Reshaping a nanobody against an iron-containing alcohol dehydrogenase

The surface covered by this nanobody, on the iron-containing alcohol dehydrogenase of Sulfolobus acidocaldarius, consisted of an exposed strand and neighbouring helices, with hydrophobic residues set among charged ones. All structures and outcomes described here were computed, and none was verified by measurement.

Target sequence: MEIKEHIINLPKHIYTGYGILDNFRNYLQTLNLPQPFLVITGPVIHQEIFSKRIEEHIKDFKYEVVIVNKSDLSEAEKVEDIARQKGIKTILGVGGGTVIDIAKFTAYKIDLSLIHI

Starting nanobody: QVQLQESGGGLVMTGGSLRLSCAVSGRTSSLAIMAWFRQAPGKEREFVSGMELYSGKTYSADSVKDRFTISRDKTKNTVYLQMNSLKPEDTAVYYCAASLTFNPQGLPKADRYKYWGQGTQVTVSS

Co-folded model of the target and the binder:
């Protein structure tokens, strides 16, 4: 039995399942959002989800990864500075509360599209 | 705001071993990756080995992957490069580098690293 979760709710919760990651590359190609992406993730989600299940599927996209540990203003300003310095065109948030807070702040502050997984 | 200081360089005979250390200070919690580069006289800096700090995943240049090992002591904020079976062509200034972001395909590229140490000389004699 295979459980599939195909829901990506912007700006809402991301439901993840085995089948979602199998189609992730195609999903990004269909969206055709401008690159490069800034992938915002947390330490645990980076190790357990991004590195193991997502990275291979997006290796052909232009992206940078930043790890965030807490949801405060200094962390948000750091991420905003990185996004401006790297010429980021789309925010990709991978993770829960801390990640989504930073991703939404950054996307609103510099007027970028947001994908939340 | 991040400072890197290498140590452990020196003179060693062919076939010998040496361990380099990179002490990291300042706002270290935001670092995503650390790497070692080296530069021989008249050559460009080249990638030696790197580590994703949160996953522990490591990468090494083909020329050193069976001889050099990158490791980290998180409690001391120190990254190491263990160099075994040293050869004269390993002679270079070795640099520690760090970045707030990473992309796995970009790891070998020096221009993607924001913070650099001063370098430590390694000389391998015949």
């Amino acid at each position: 039995m295979e459980i599939k979760e195909h829901i990506i709710n912007l700006p809402k919760h991301i439901y993840t399942g085995y089948g979602i990651l199998d189609n992730f590359r195609n999903y990004l190609q269909t969206l055709n959002l401008p690159q490069p992406f800034l992938v915002i993730t947390g330490p645990v989600i980076h190790q357990e989800i991004f590195s193991k299940r997502i990275e291979e599927h997006i290796k052909d996209f232009k992206y940078e990864v930043v790890i965030v540990n807490k949801s405060d203003l200094s962390e948000a300003e750091k991420v905003e500075d990185i996004a401006r310095q790297k010429g980021i065109k789309t925010i990709l948030g991978v993770g829960g509360g801390t990640v989504i807070d930073i991703a939404k702040f950054t996307a609103y502050k510099i007027d970028l599209s947001l994908i939340h997984i | 705001q991040v400072q890197l200081q290498e140590s452990g360089g020196g003179l060693v005979m062919t076939g010998g071993s040496l361990r380099l250390s990179c002490a990291v200070s300042g706002r270290t919690s935001s670092l995503a990756i650390m790497a070692w580069f080296r530069q021989a006289p008249g050559k460009e800096r080249e990638f030696v080995s790197g580590m994703e700090l949160y996953s522990g995943k490591t990468y090494s240049a083909d020329s050193v992957k069976d001889r050099f090992t990158i490791s980290r002591d998180k409690t001391k904020n120190t990254v190491y490069l263990q160099m075994n079976s040293l050869k004269p062509e390993d002679t270079a200034v070795y640099y520690c580098a760090a970045s707030l972001t990473f992309n796995p395909q970009g790891l070998p590229k020096a221009d993607r690293y924001k913070y650099w140490g001063q370098g430590t000389q390694v000389t391998v004699s015949s």

Numbering is sequential along each chain, not by an antibody scheme. At the start, the binder's CDR3 loop lay along target strand residues Y63 to V65, CDR2 reached target H46 and I67, and CDR1 met target K78. Each mutant was made from the running best, initially this design.

The first mutant was S30Y+F102Y+N103D. In CDR1, S30 had hydrogen-bonded to target K78. In CDR3, F102 had rested on target H46 and paired backbones with V65, while N103 had bonded to the backbone of target Y63. So changed, the binder was predicted to bind less readily and was set aside. No reliable pose emerged, and no single replacement could be blamed.

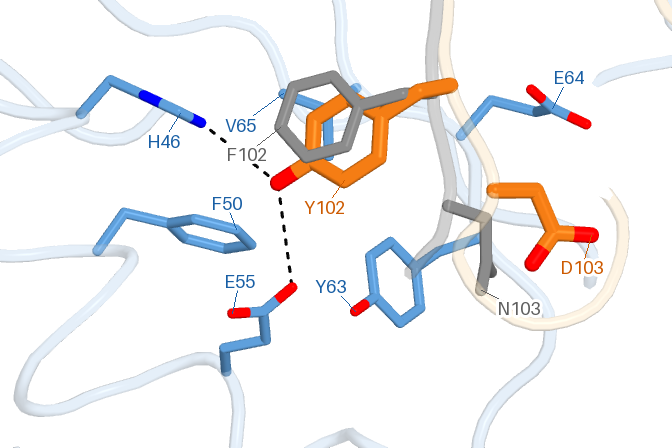
F102Y+N103D near target H46, Y63 and V65, with old side chains gray, new ones orange and target residues blue. Throughout, dashed lines are the polar contacts of just the one model drawn; some don't hold up in repeat predictions, and the text doesn't count them.

S29K+S55D replaced a CDR1 serine that grazed target N69 and a CDR2 serine that skimmed target H46, Q47 and S51. With this pair, the modelled grip was worse. The binder could not be placed with confidence; perhaps a charged group fitted poorly where a small neutral one had sat.

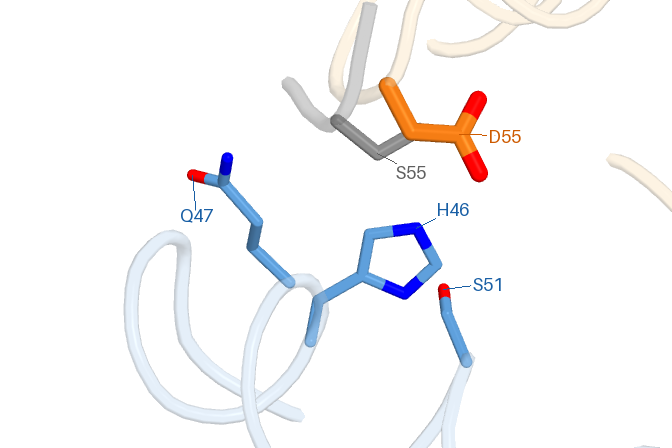
S55D beside target H46, Q47 and S51.

N103W changed only the asparagine that lay against target Y63 and bonded to its backbone. Against the running best, it likely lost on predicted binding. Its pose was uncertain, but a bulky indole probably could not reproduce the small amide's hydrogen bond so close to the strand.

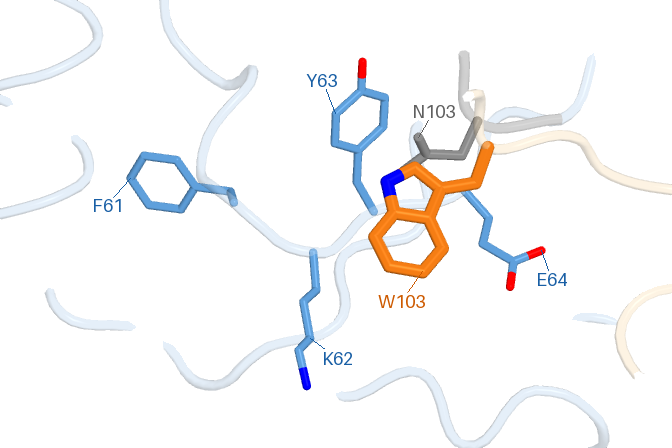
N103W beside target F61, K62, Y63 and E64.

E52D+Y54K+S55Y rewrote CDR2. E52 had hydrogen-bonded to target H46 near the like-charged E55, Y54 had covered target P43 and I67 and bonded to N69, and S55 had been peripheral. The computed result was a setback, with no dependable pose. Losing the aromatic cover on I67 was one possible cause.

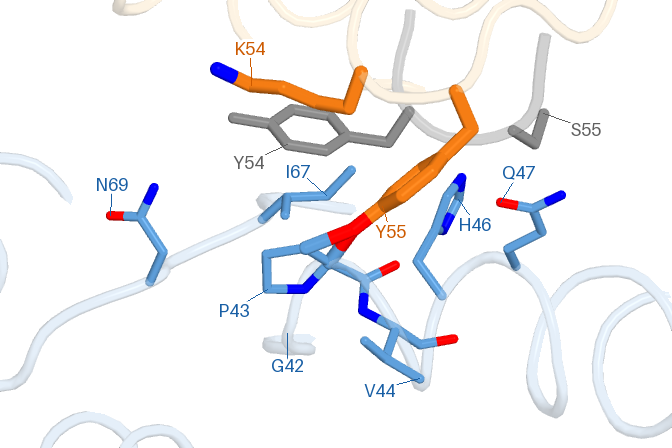
Y54K+S55Y near target P43, H46, Q47, I67 and N69.

P104R+Q105Y+R112L altered CDR3, where P104 had leaned on target E55 and Y63, Q105 had brushed target K59 and Y63, and R112 had formed a salt bridge with target E64. This binder was predicted to bind more readily and became the running best. R104 made a salt bridge with target E55, and Y105 lay over E55 and K59 while hydrogen-bonding to E56. L112 hardly reached the target. Binder N103 gained a bond to Y63, and binder E52 lost both its H46 bond and its unfavourable closeness to E55. A cation and a ring plausibly suited this acidic helix, though their contributions were not separated.

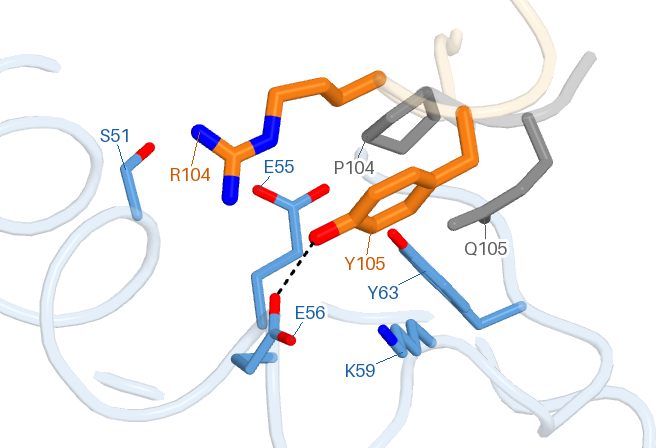
P104R+Q105Y against target E55, E56, K59 and Y63.

S55N+F102R+Y105D replaced the serine now resting on target Q47, the phenylalanine on H46 and V65, and the new tyrosine on E55, E56 and K59. With these replacements, the expected grip weakened. R102 bonded to target H46 and bridged to E55, but D105 made no lasting contact, N55 only grazed Q47, and binder N103 lost its hold on Y63. An aspartate was probably unwelcome beside the target's glutamates.

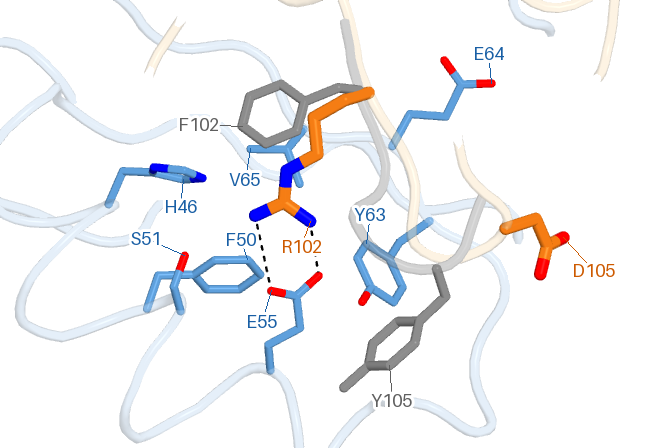
F102R+Y105D near target H46, E55, Y63 and V65.

A32F enlarged a CDR1 alanine that had no stable contact with the target. Against the running best, it likely won on predicted binding, and it was kept. The ring settled on target H46, V65, V66 and I67, apparently covering a largely hydrophobic patch that a methyl group could not reach.

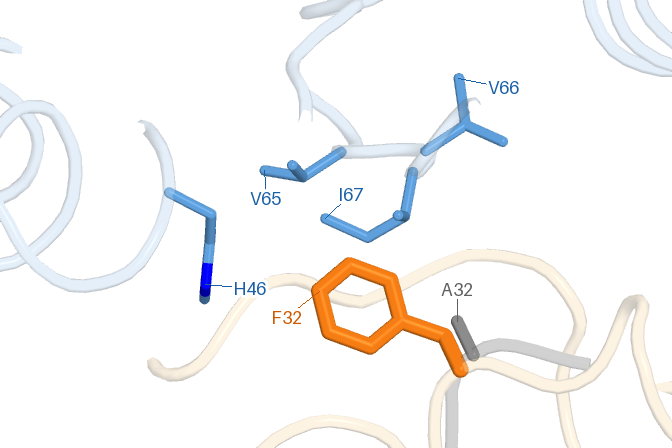
A32F against target H46, V65, V66 and I67.

G106R gave a side chain to a CDR3 glycine that had not engaged the target. In the model this was an improvement, and it was carried forward. R106 formed a salt bridge with target E64, plausibly supplying the charge partner lost when binder R112 was replaced.

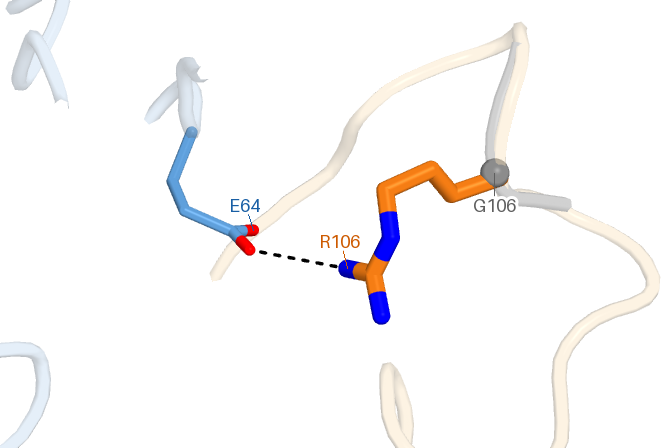
G106R beside target E64.

Y105F removed the hydroxyl from a ring then lying on target E55, K59 and Y63. The mutant was predicted to bind about as before, so tyrosine stayed. F105 covered target E55, E56 and K59, suggesting that the hydroxyl added little.

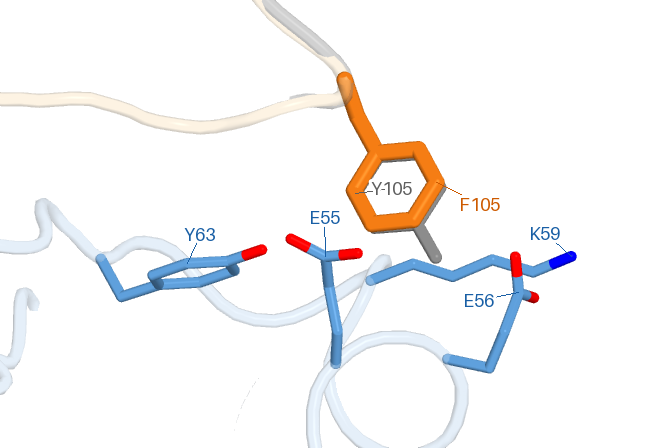
Y105F near target E55, E56, K59 and Y63.

Y105L exchanged that same ring for a branched aliphatic chain. With leucine, the binder gripped worse in the model. L105 retained only target K59, and binder N103 lost a hydrogen bond to Y63. Taken with the phenylalanine result, this implied that a broad, flat face mattered more than hydrophobicity alone.

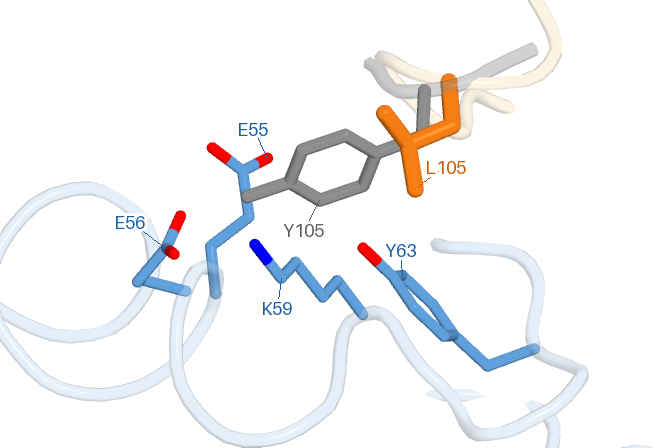
Y105L near target E55, E56, K59 and Y63.

K109D+K114Q replaced two CDR3 lysines: K109 had no regular partner, and K114 had hydrogen-bonded to target Q85. The pair likely beat the running best on computed binding and was adopted. Q114 kept the Q85 bond and leaned on target K86, binder L112 gained a backbone hydrogen bond to K86, and D109 remained out of contact. Less positive charge near a target lysine may have eased the approach.

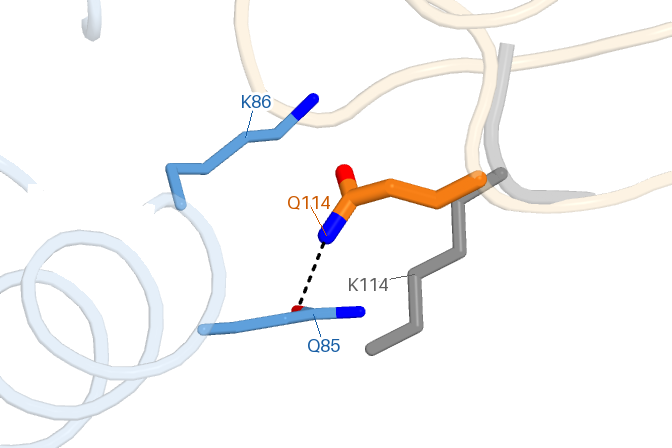
K114Q beside target Q85 and K86.

S55T+R104L+Y105P changed the serine on target Q47, the arginine bridging to E55, and the tyrosine over E55, E56 and K59. The prediction was a large setback, and no trustworthy pose was found. Removing both charge and ring probably undid the contact with the acidic helix, and proline may also have distorted the loop.

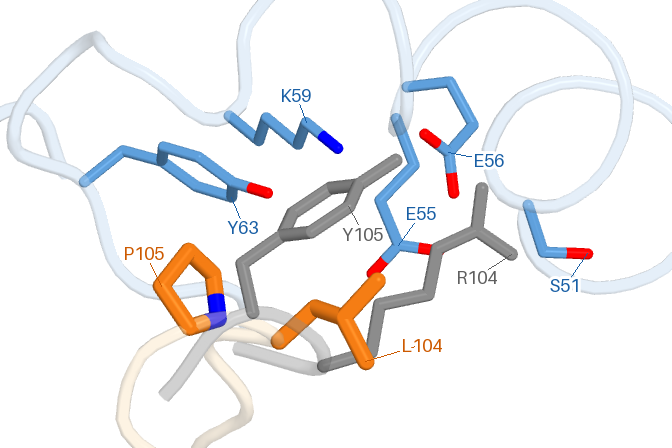
R104L+Y105P near target S51, E55, E56 and K59.

S30D+N103S+Y105Q altered a serine now only brushing target K78, the asparagine bonded to Y63, and again the tyrosine on the acidic helix. This binder was expected to bind far less readily. D30 gained a salt bridge to target K78 but sat near the like-charged E75. S103 kept the bond to the Y63 backbone while losing the other Y63 contacts, Q105 scarcely met the target, and binder Q114 lost its Q85 bond. The thinner CDR3 interface seemingly outweighed the new salt bridge.

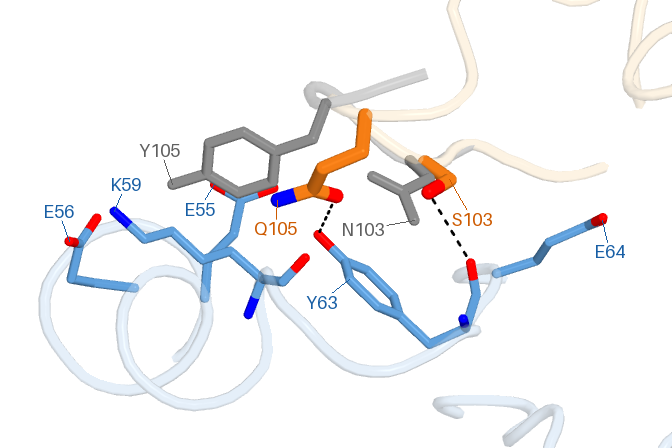
N103S+Y105Q near target E55, K59, Y63 and E64.

F32I+R104W replaced the ring spanning target H46 and V65 to I67, along with the arginine paired with E55. With both changes, the modelled grip was far worse. I32 reached only target I67, W104 merely skimmed E55 and Y63, and several contacts elsewhere were lost, although binder F102 regained packing on H46 and V65. Reduced hydrophobic cover and the missing charge could each have contributed.

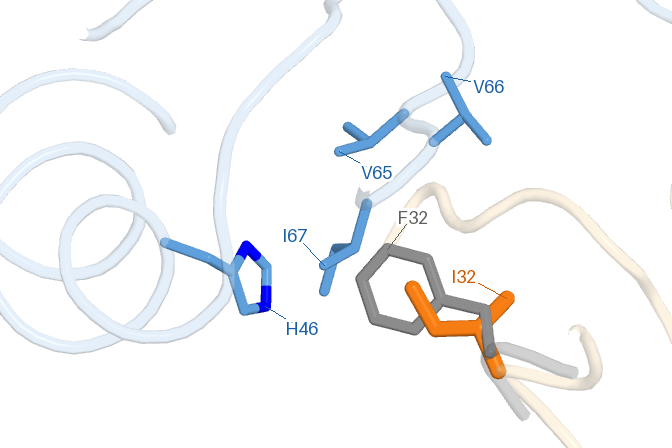
F32I against target H46, V65, V66 and I67.

L112N put an amide in place of the leucine that rested on target E64 and bonded through its backbone to K86. It likely tied with the running best on predicted binding, and leucine remained. N112 made only glancing contact with those residues, suggesting that this position carried little of the interface.

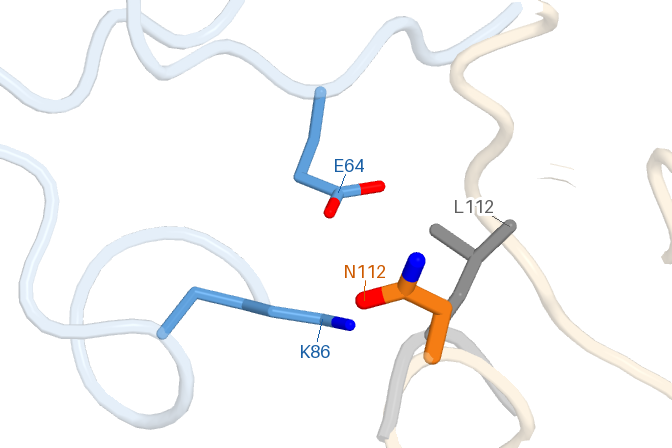
L112N beside target E64 and K86.

L31V+I33F+L107Y changed two CDR1 residues and one in CDR3, none in sustained contact with the target. The computed outcome was an improvement, and all three were retained. The new side chains also stayed off the target. Binder R104 gained hydrogen bonds to the backbone of target S51 and, through its own backbone, to E55, while R106 lost its E64 bridge and Q114 its packing on K86. The contacts did not clearly explain the gain; a shift in loop shape was possible.

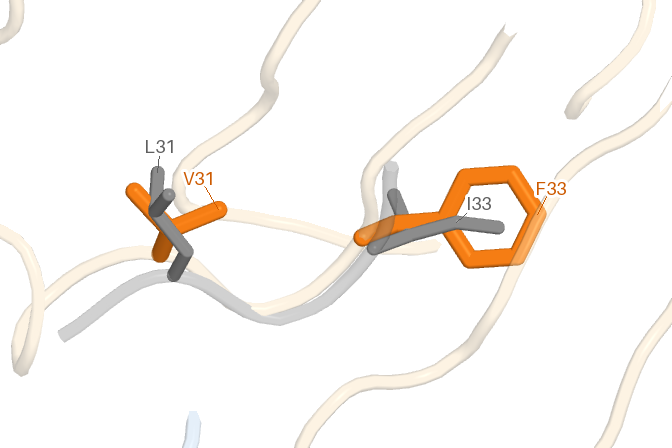
L31V+I33F, with no target residue close enough to be drawn.

R27K+A110P replaced a CDR1 arginine at the fringe of target S74 and K78 and a CDR3 alanine with no settled contact. Binding was predicted to be much as before, and the pair was not kept. Neither new residue engaged the target, consistent with both positions being peripheral.

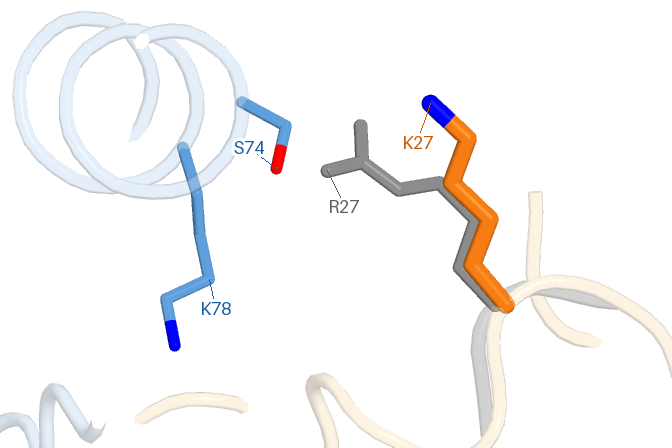
R27K near target S74 and K78.

R27S+S30Y+F32V changed that same arginine, the serine grazing target K78, and the ring on the hydrophobic patch. In the model it was a large setback. Y30 lay against target E75 and K78 and binder Y54 bonded to N69, but S27 had no partner, V32 reached only I67, and binder T101 left I82. As with isoleucine, shrinking residue 32 was a plausible cause, though neither mutant isolated it.

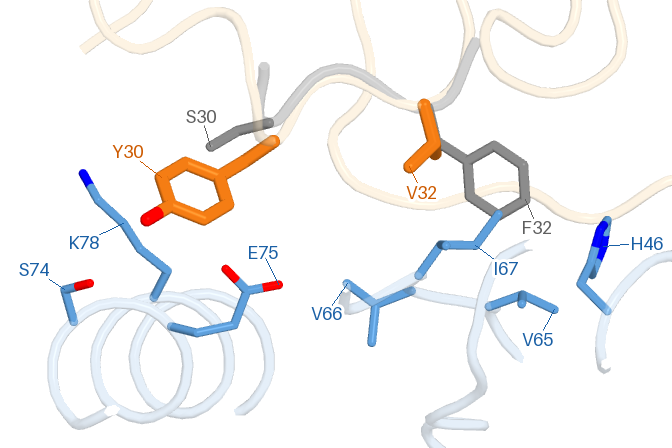
S30Y+F32V near target H46, V65, I67, E75 and K78.

The best design overall carried L31V+A32F+I33F+P104R+Q105Y+G106R+L107Y+K109D+R112L+K114Q. It was predicted to bind far better than the starting nanobody, with a confidently modelled interface.

Final sequence: QVQLQESGGGLVMTGGSLRLSCAVSGRTSSVFFMAWFRQAPGKEREFVSGMELYSGKTYSADSVKDRFTISRDKTKNTVYLQMNSLKPEDTAVYYCAASLTFNRYRYPDADLYQYWGQGTQVTVSS

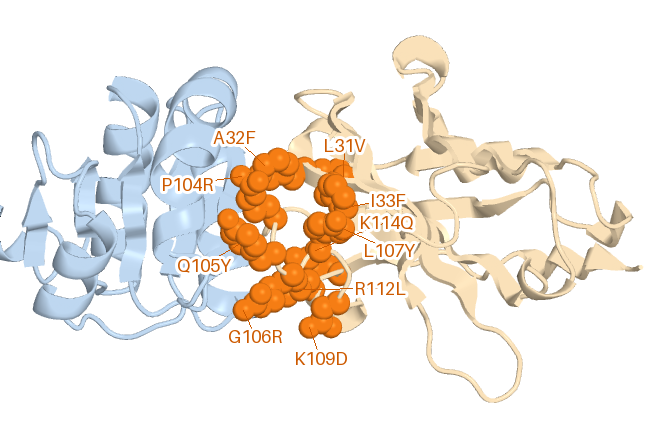
The whole final complex, with the target pale blue, the binder pale orange and side chains that differ from the start as orange spheres.

For this target, the predictions favoured a binder anchored along the exposed strand. Binder F102 paired backbones with target V65, T101 hydrogen-bonded to E64, and the small amide of N103 held Y63. An aromatic ring at binder position 32 covered target H46 and V65 to I67, with Y54 also on I67 and L100 on I82. Facing the acidic helix around target E55, the preferred binder residues were arginine at 104 and tyrosine or phenylalanine at 105. Arginine at 106 helped when introduced, although its salt bridge did not persist, and replacing the lysines at 109 and 114 helped as a pair.

The predictions disfavoured tryptophan at 103 and leucine at 105. Every combination that shrank F32, removed R104 or took the ring from 105 also fared worse, even when it gained a salt bridge elsewhere.